Tuning a nanobody against the toxin HigB-2

A lone tryptophan, set in a helix among acidic residues, was the most distinctive feature of this site on the bacterial toxin HigB-2. Hydrophobic strand residues and several basic side chains made up much of the rest.

Target sequence: MIVFRVFIELPSFLKSWTKIGLSEEDLWELEDFLAENPESGDTVAGTGGLRKIRWAAKGRGKRGGARVCYVDFVRREKLYSIAAYSKNEKSDISPEEKAQIKKLIDQLK

Starting nanobody: QVQLQESGGGLVQAGGSLRLSCAASGSKRVFLNMGWYRQAPGKQRELVAHSYRSGRAAYADSVKGRFTISRDNAKNTVYLQMNSLKPEDTAVYYCNAIEPGGGFFVDEYWGQGTQVTVSS

Modelled complex:
């Protein structure tokens, strides 16, 4: 089922997105993908709803890969882009970040 | 504190037009994510239109081509021009503003709502 969504990017996500070298057009491509495939990311235990997905921007070759953390609130018609990082930067979110993200997700529910 | 004030609602005949306004006050920041939701009796609140930080607009399928969102960042105000109104558009319309903060924080604000009633 395709449900319309507003995409909200946190400052942490946008800072990392730019640092990885991805553009606004790349972001729109990610958003189009998530609009059609909101459950494609794996759930992250202990967060109350965070999902993580490996994503590659078209036209960026092998260097266009990113790990994207997001949460989707279907009934609120909002999808929040929480964090992004390159596969070379780190392999997972820290326990401290998970706790902060859980607090945010609980606030937004 | 931050307040969102809607105006422009009222009673209108089908095929008519209304223009809603939502002014944000009490914030030193310009809200970059502002939009409109609506709730009809017995239904869940649903998205109508949203203005992204980029200036891009998004619309629910049910209003595309009839409604236009715009905003004036200098006034911290968002507008919804509603044309070709249908009885199905009857609802309370709510202004929404979202300001993601530093770290993993998001501030979300809602107005009190303005009634739009479209008679057949």

Numbering runs sequentially along each chain, without an antibody numbering scheme. All structures and outcomes were computed, and none was confirmed by experiment.

The starting binder set CDR2 beside the target's Trp28, its framework against the target's strands, and CDR3 along the C-terminal helix. Each variant was made from the working design, the best so far, and compared with it.

The arginine 53 to glycine variant was predicted to bind less well. This CDR2 arginine had formed a salt bridge with target Glu9 and rested against Leu14. Glycine could do neither, which probably explains why the complex could not be modelled reliably.

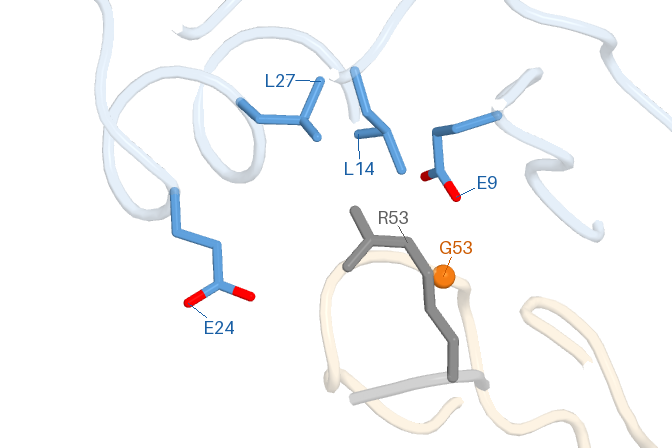
Arginine 53 to glycine near target Glu9, Leu14 and Glu24, with the old side chain gray, the new one orange and target residues blue. Here and below, any dashes link polar atoms that lie close in one sampled model; the discussion ignores those that don't recur across predictions.

Predicted binding with asparagine 96 to histidine worsened. The CDR3 asparagine had hydrogen-bonded to target Lys78, and the variant had no dependable placement. A bulkier ring may have fitted poorly beside the lysine.

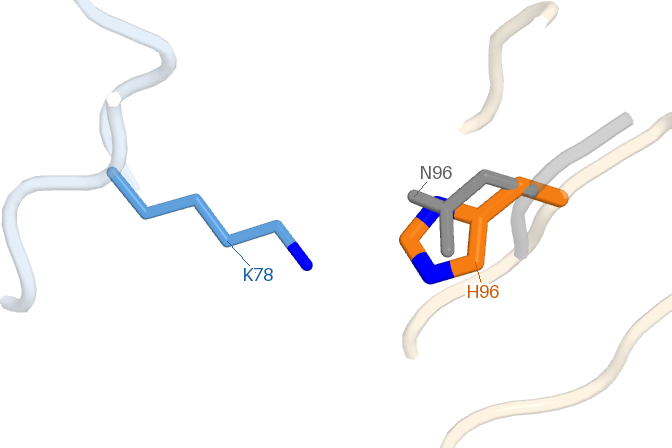
Asparagine 96 to histidine beside target Lys78.

Phenylalanine 105 to tyrosine did not move predicted binding, and the working design stayed. Both rings at this CDR3 position only grazed target Leu104, apparently leaving the added hydroxyl little to do.

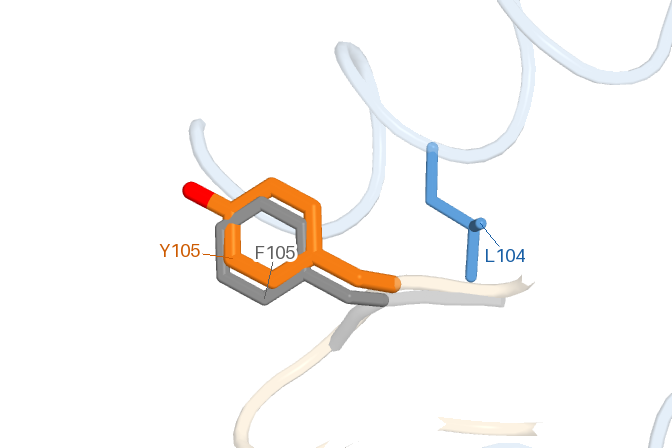
Phenylalanine 105 to tyrosine beside target Leu104.

For glycine 101 to tyrosine, the forecast was better binding, and the mutation was kept. Old and new CDR3 residues alike just brushed target Pro11. Binder Phe104 gained contact with target Leu10, while binder Asn96 lost its bond to Lys78 and Leu47 its packing against Glu77. These contacts did not clearly explain the gain, though replacing glycine may have stiffened the loop.

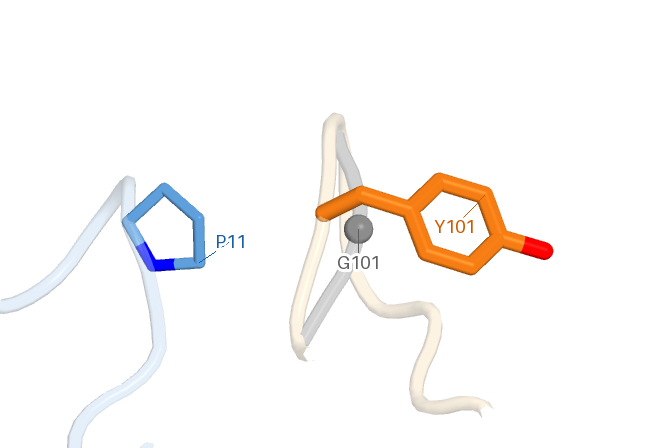
Glycine 101 to tyrosine beside target Pro11.

Serine 54 to aspartate with isoleucine 98 to glutamine produced far looser predicted binding, with no reliable placement. The CDR2 serine had lain at the edge of target Glu24, where aspartate might be repelled. The CDR3 isoleucine had nestled against target Ile8 and Lys78, where glutamine would offer less hydrophobic surface. Either could have been responsible.

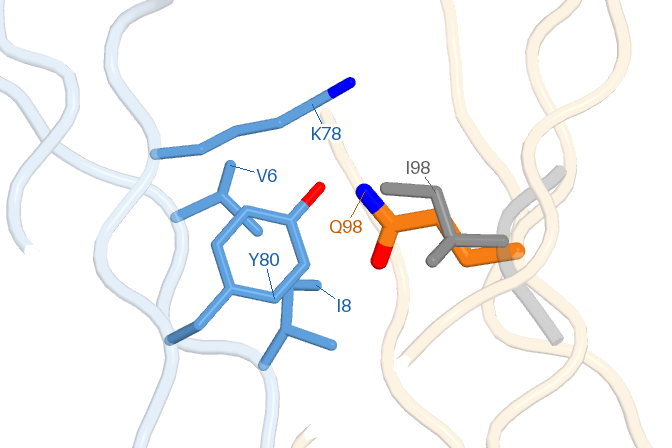
Isoleucine 98 to glutamine, laid onto the earlier pose, near target Val6, Ile8, Lys78 and Tyr80.

With asparagine 33 to leucine in CDR1, predicted affinity decreased. Leucine kept the contact with target Ile8 and added Val6, but binder Phe104 lost target Leu10 and binder Val106 lost target Leu108. The local gain seemed to come at CDR3's expense.

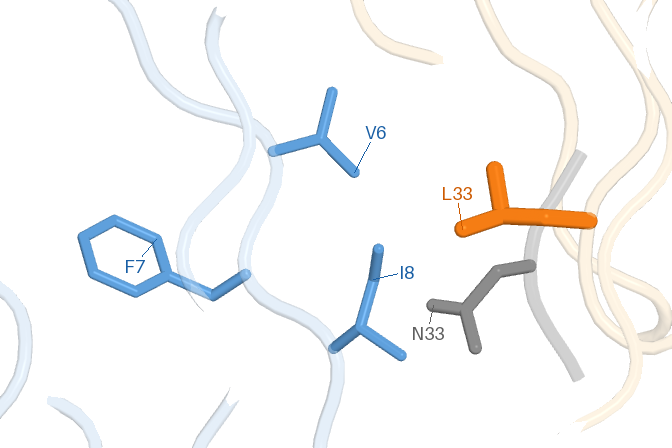
Asparagine 33 to leucine near target Val6, Phe7 and Ile8.

The variant combining asparagine 33 to tyrosine and glycine 103 to aspartate was predicted to be superior and became the working design. Tyr33 leaned on target Val6 instead of Ile8. In CDR3, where glycine had skimmed target Leu10 and Ser12, Asp103 hydrogen-bonded through its backbone to Ser12 and formed a salt bridge with Lys15. Framework Tyr37 also gained a bond to the backbone of target Arg76. The aspartate suited its polar neighbours, but neither mutation could be credited alone.

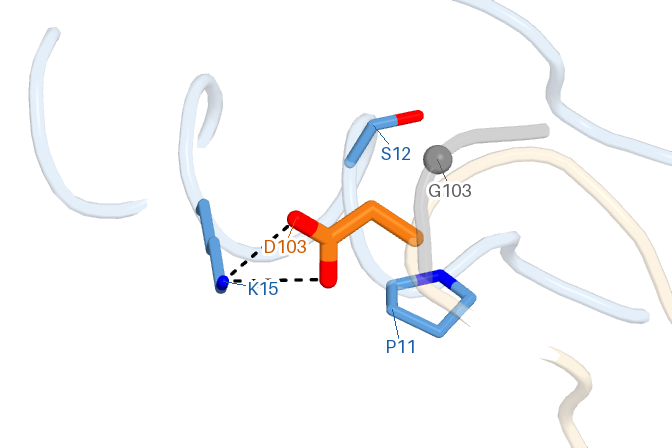
Glycine 103 to aspartate, with the old binder laid onto the new pose, near target Pro11, Ser12 and Lys15.

Modelled binding with arginine 56 to leucine and aspartate 103 to valine worsened sharply, and the placement became uncertain. The CDR2 arginine had paired with target Glu31, and the aspartate with Lys15. Hydrophobic replacements could sustain neither salt bridge, although their shares of the loss were unresolved.

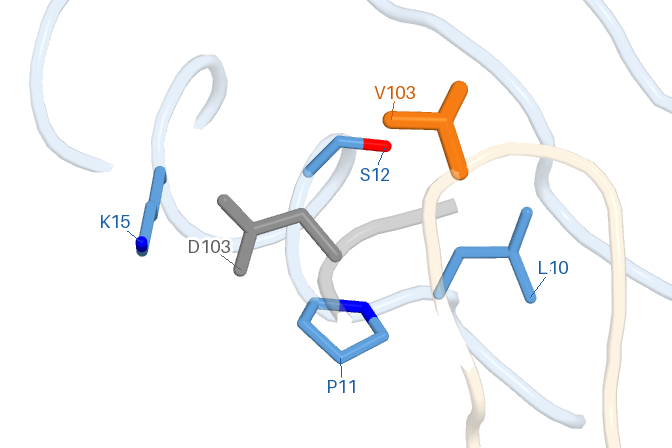
Aspartate 103 to valine, laid onto the earlier pose, near target Ser12 and Lys15.

Tyrosine 33 to arginine severely impaired predicted binding. The ring had covered target Val6, whereas the arginine variant found no trustworthy fit. A positive charge was plausibly unwelcome between hydrophobic strand residues and target Lys78.

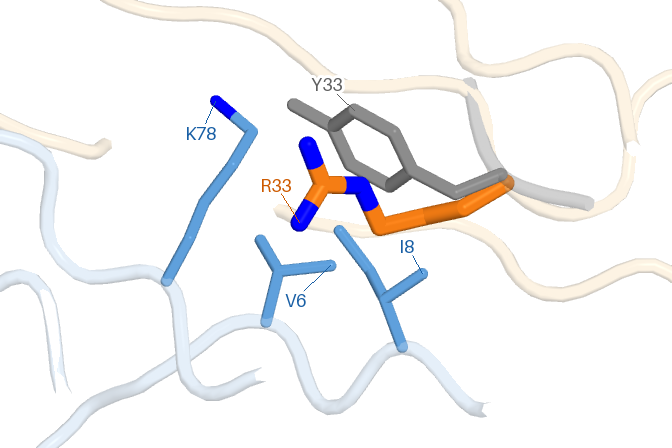
Tyrosine 33 to arginine, laid onto the earlier pose, near target Val6, Ile8 and Lys78.

For phenylalanine 104 to isoleucine, the expectation was much worse binding. The CDR3 ring had lain against target Ser12, while isoleucine met Gln100 instead. Hydrophobicity alone seemed insufficient, suggesting that the ring's size or flat shape mattered.

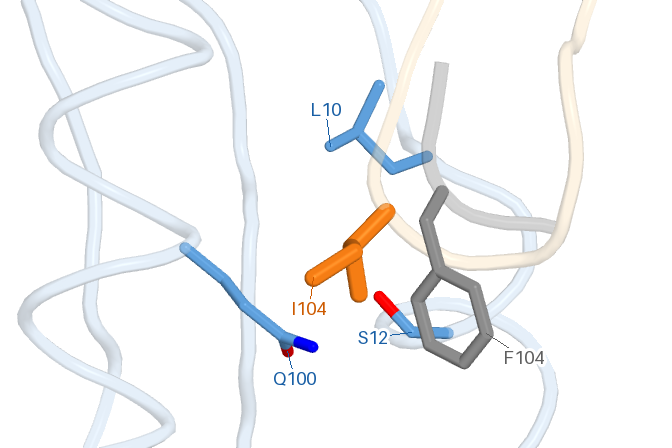
Phenylalanine 104 to isoleucine near target Leu10, Ser12 and Gln100.

Valine 106 to lysine with glutamate 108 to asparagine gave far weaker predicted binding. In CDR3, the valine's backbone had bonded to target Gln107, and the glutamate had formed salt bridges with Arg76 and Lys78. The binder now sat differently, with its new lysine against target Lys78 and the asparagine lacking a lasting partner. Together the mutations made the loop more positive, a likely mismatch with this basic patch.

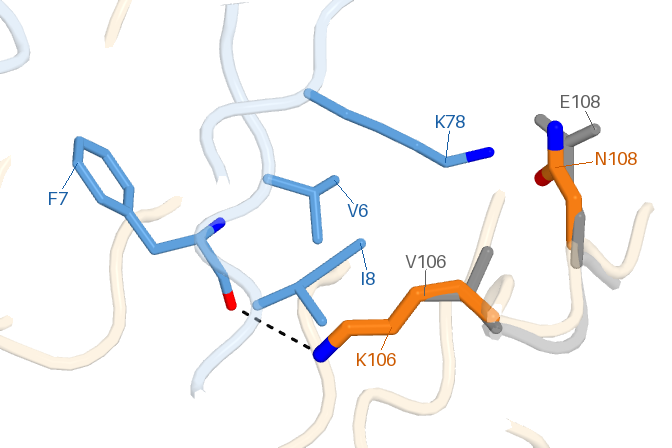
Valine 106 to lysine and glutamate 108 to asparagine, with the old binder laid onto the new pose, near target Val6, Ile8 and Lys78.

With phenylalanine 104 to arginine, computed affinity fell steeply. The side chain left target Ser12 for Leu104, the binder shifted, and its Tyr37 lost hydrogen bonds to target Arg76 and Lys78. As with isoleucine, removing the ring appeared to unseat this part of CDR3.

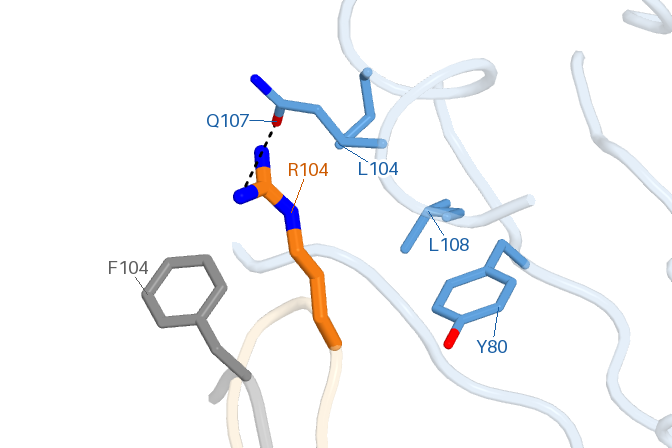
Phenylalanine 104 to arginine, with the old binder laid onto the new pose, near target Tyr80, Leu104 and Gln107.

The tyrosine 52 to serine variant was predicted to bind better and was carried forward. The CDR2 tyrosine had touched target Phe7 and bonded to its backbone, yet serine made no persistent contact. Elsewhere, binder Leu32 reached target Ile8, Tyr33 reached Lys78, and Arg53 gained a salt bridge with Glu9. Binder Arg56 lost its pairing with target Glu31, and Val106 its bond to Gln107. Removing bulk perhaps let the neighbours settle more favorably.

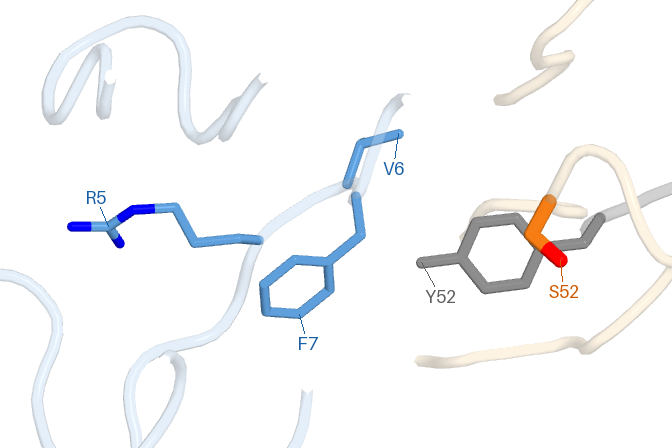
Tyrosine 52 to serine near target Arg5, Val6 and Phe7.

Predicted binding with arginine 56 to phenylalanine deteriorated greatly. The arginine had lain against target Trp28, and the variant could not be placed with confidence. Arginine can offer a tryptophan a positive charge while also complementing nearby Glu31, which may be why a neutral ring was no substitute.

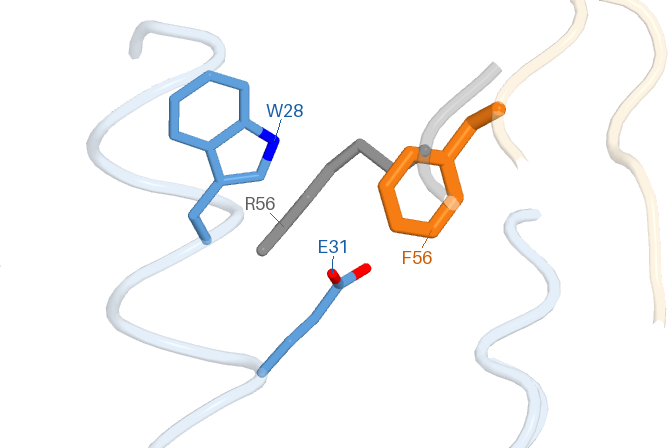
Arginine 56 to phenylalanine near target Trp28 and Glu31.

Phenylalanine 105 to tyrosine, tried in this newer background, left predicted binding about level and was not adopted. Phenylalanine now rested on target Lys103 and Leu104, and tyrosine retained only the leucine. Binder Asp103 gained some packing against target Lys15. Either ring seemed acceptable.

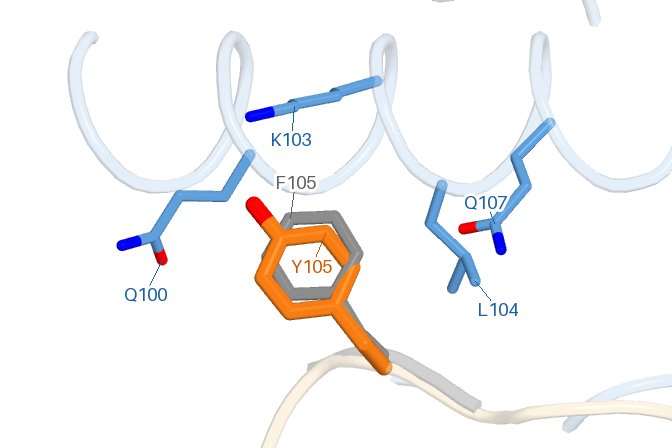
Phenylalanine 105 to tyrosine near target Lys103 and Leu104.

For arginine 53 to histidine, the prediction was poorer binding. Arginine had bridged target Glu9 and Glu24 while touching Leu14, but histidine merely grazed the leucine. Binder Arg56 regained target Glu31, evidently without compensating. As with glycine, the loss pointed to a need for reach and positive charge.

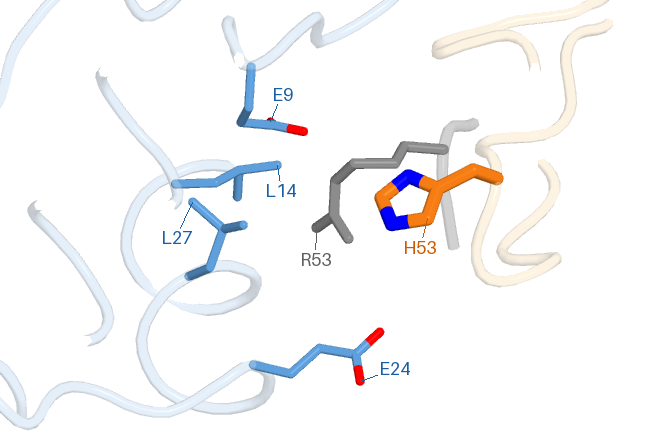
Arginine 53 to histidine near target Glu9, Leu14 and Glu24.

Tyrosine 33 to glutamine produced looser modelled binding. Glutamine kept target Val6 and bonded to the Phe7 backbone, but gave up Lys78. CDR2 gained polar contacts, while framework Tyr37 and Leu47 lost their bonds to target Arg76 and Glu77. The broad ring may have helped keep the framework seated.

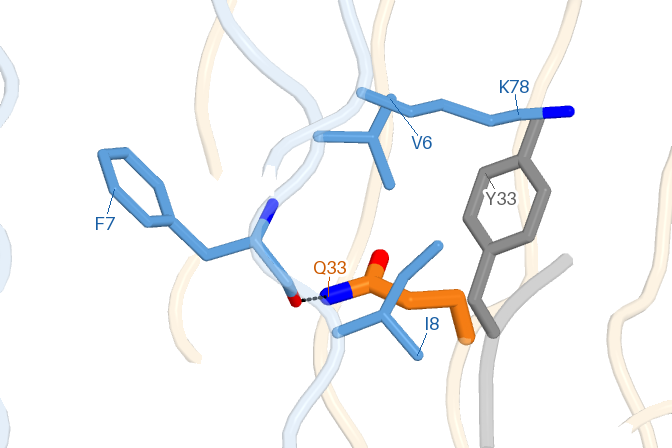
Tyrosine 33 to glutamine near target Val6, Phe7 and Lys78.

With asparagine 96 to alanine, predicted affinity dropped substantially. The asparagine had again been bonded to target Lys78, whereas alanine had no steady partner, and binder Tyr37 lost its bonds to Arg76 and Lys78. Taken with the histidine result, this suggested that a compact polar side chain supported the surrounding network.

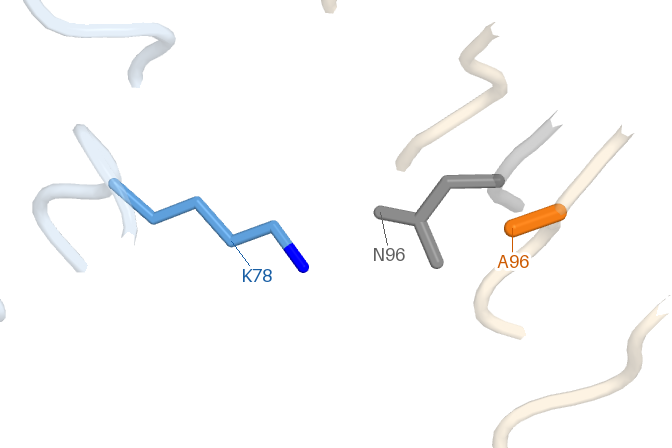
Asparagine 96 to alanine beside target Lys78.

The variant with arginine 53 to tyrosine and arginine 56 to tyrosine was predicted to be far inferior. The arginines had engaged target Glu9, Glu24, Leu14 and Trp28, but neither tyrosine held a contact. Binder Leu32 and Tyr33 also lost their earlier strand partners. This fitted the single mutations, which suggested that CDR2 needed its positive charges.

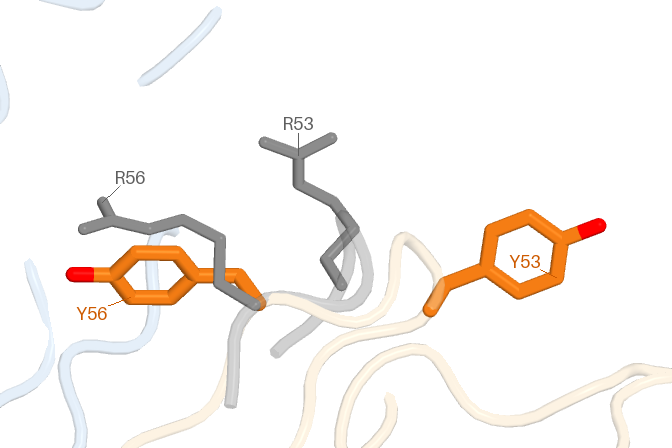
Arginines 53 and 56 to tyrosine, with the old binder laid onto the new pose and no target residue close enough to draw.

The best design overall carried asparagine 33 to tyrosine, tyrosine 52 to serine, glycine 101 to tyrosine and glycine 103 to aspartate. It was predicted to bind far better than the start, with a confidently modelled interface.

Final nanobody: QVQLQESGGGLVQAGGSLRLSCAASGSKRVFLYMGWYRQAPGKQRELVAHSSRSGRAAYADSVKGRFTISRDNAKNTVYLQMNSLKPEDTAVYYCNAIEPYGDFFVDEYWGQGTQVTVSS

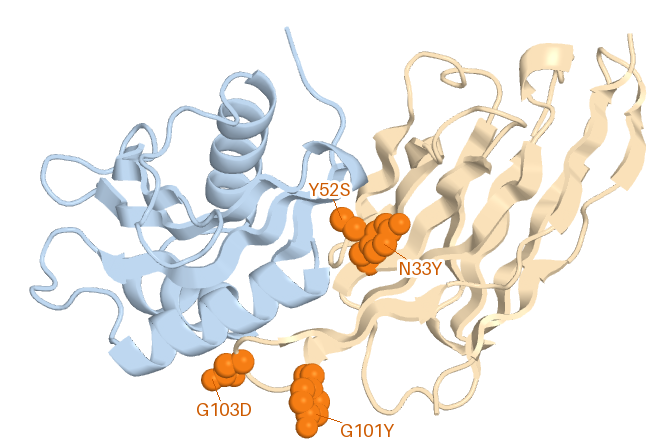
The final complex, with the target pale blue, the binder pale orange and side chains that differ from the start as orange spheres.

Overall, the predictions favored matching each patch's chemistry. On the acidic side, they favored binder Arg53 facing target Glu9 and Glu24, and Arg56 against Trp28, with a small serine at binder position 52. Along the target's strands, they favored Tyr33 over Val6 and Lys78, alongside the hydrophobic contacts of binder Leu47 and Ile98. Target Lys78 was best served by compact, polar Asn96, accompanied by binder Tyr37 and Glu108.

In CDR3, the predictions favored tyrosine at 101 and phenylalanine at 104, and accepted either ring at 105. Acidic Asp103 fitted target Ser12 and Lys15, though its effect, like those of Ile98 and Glu108, was never isolated. The changes to avoid were replacing either CDR2 arginine, enlarging or trimming Asn96, losing the ring at binder position 33 or 104, and adding positive charge near target Lys78.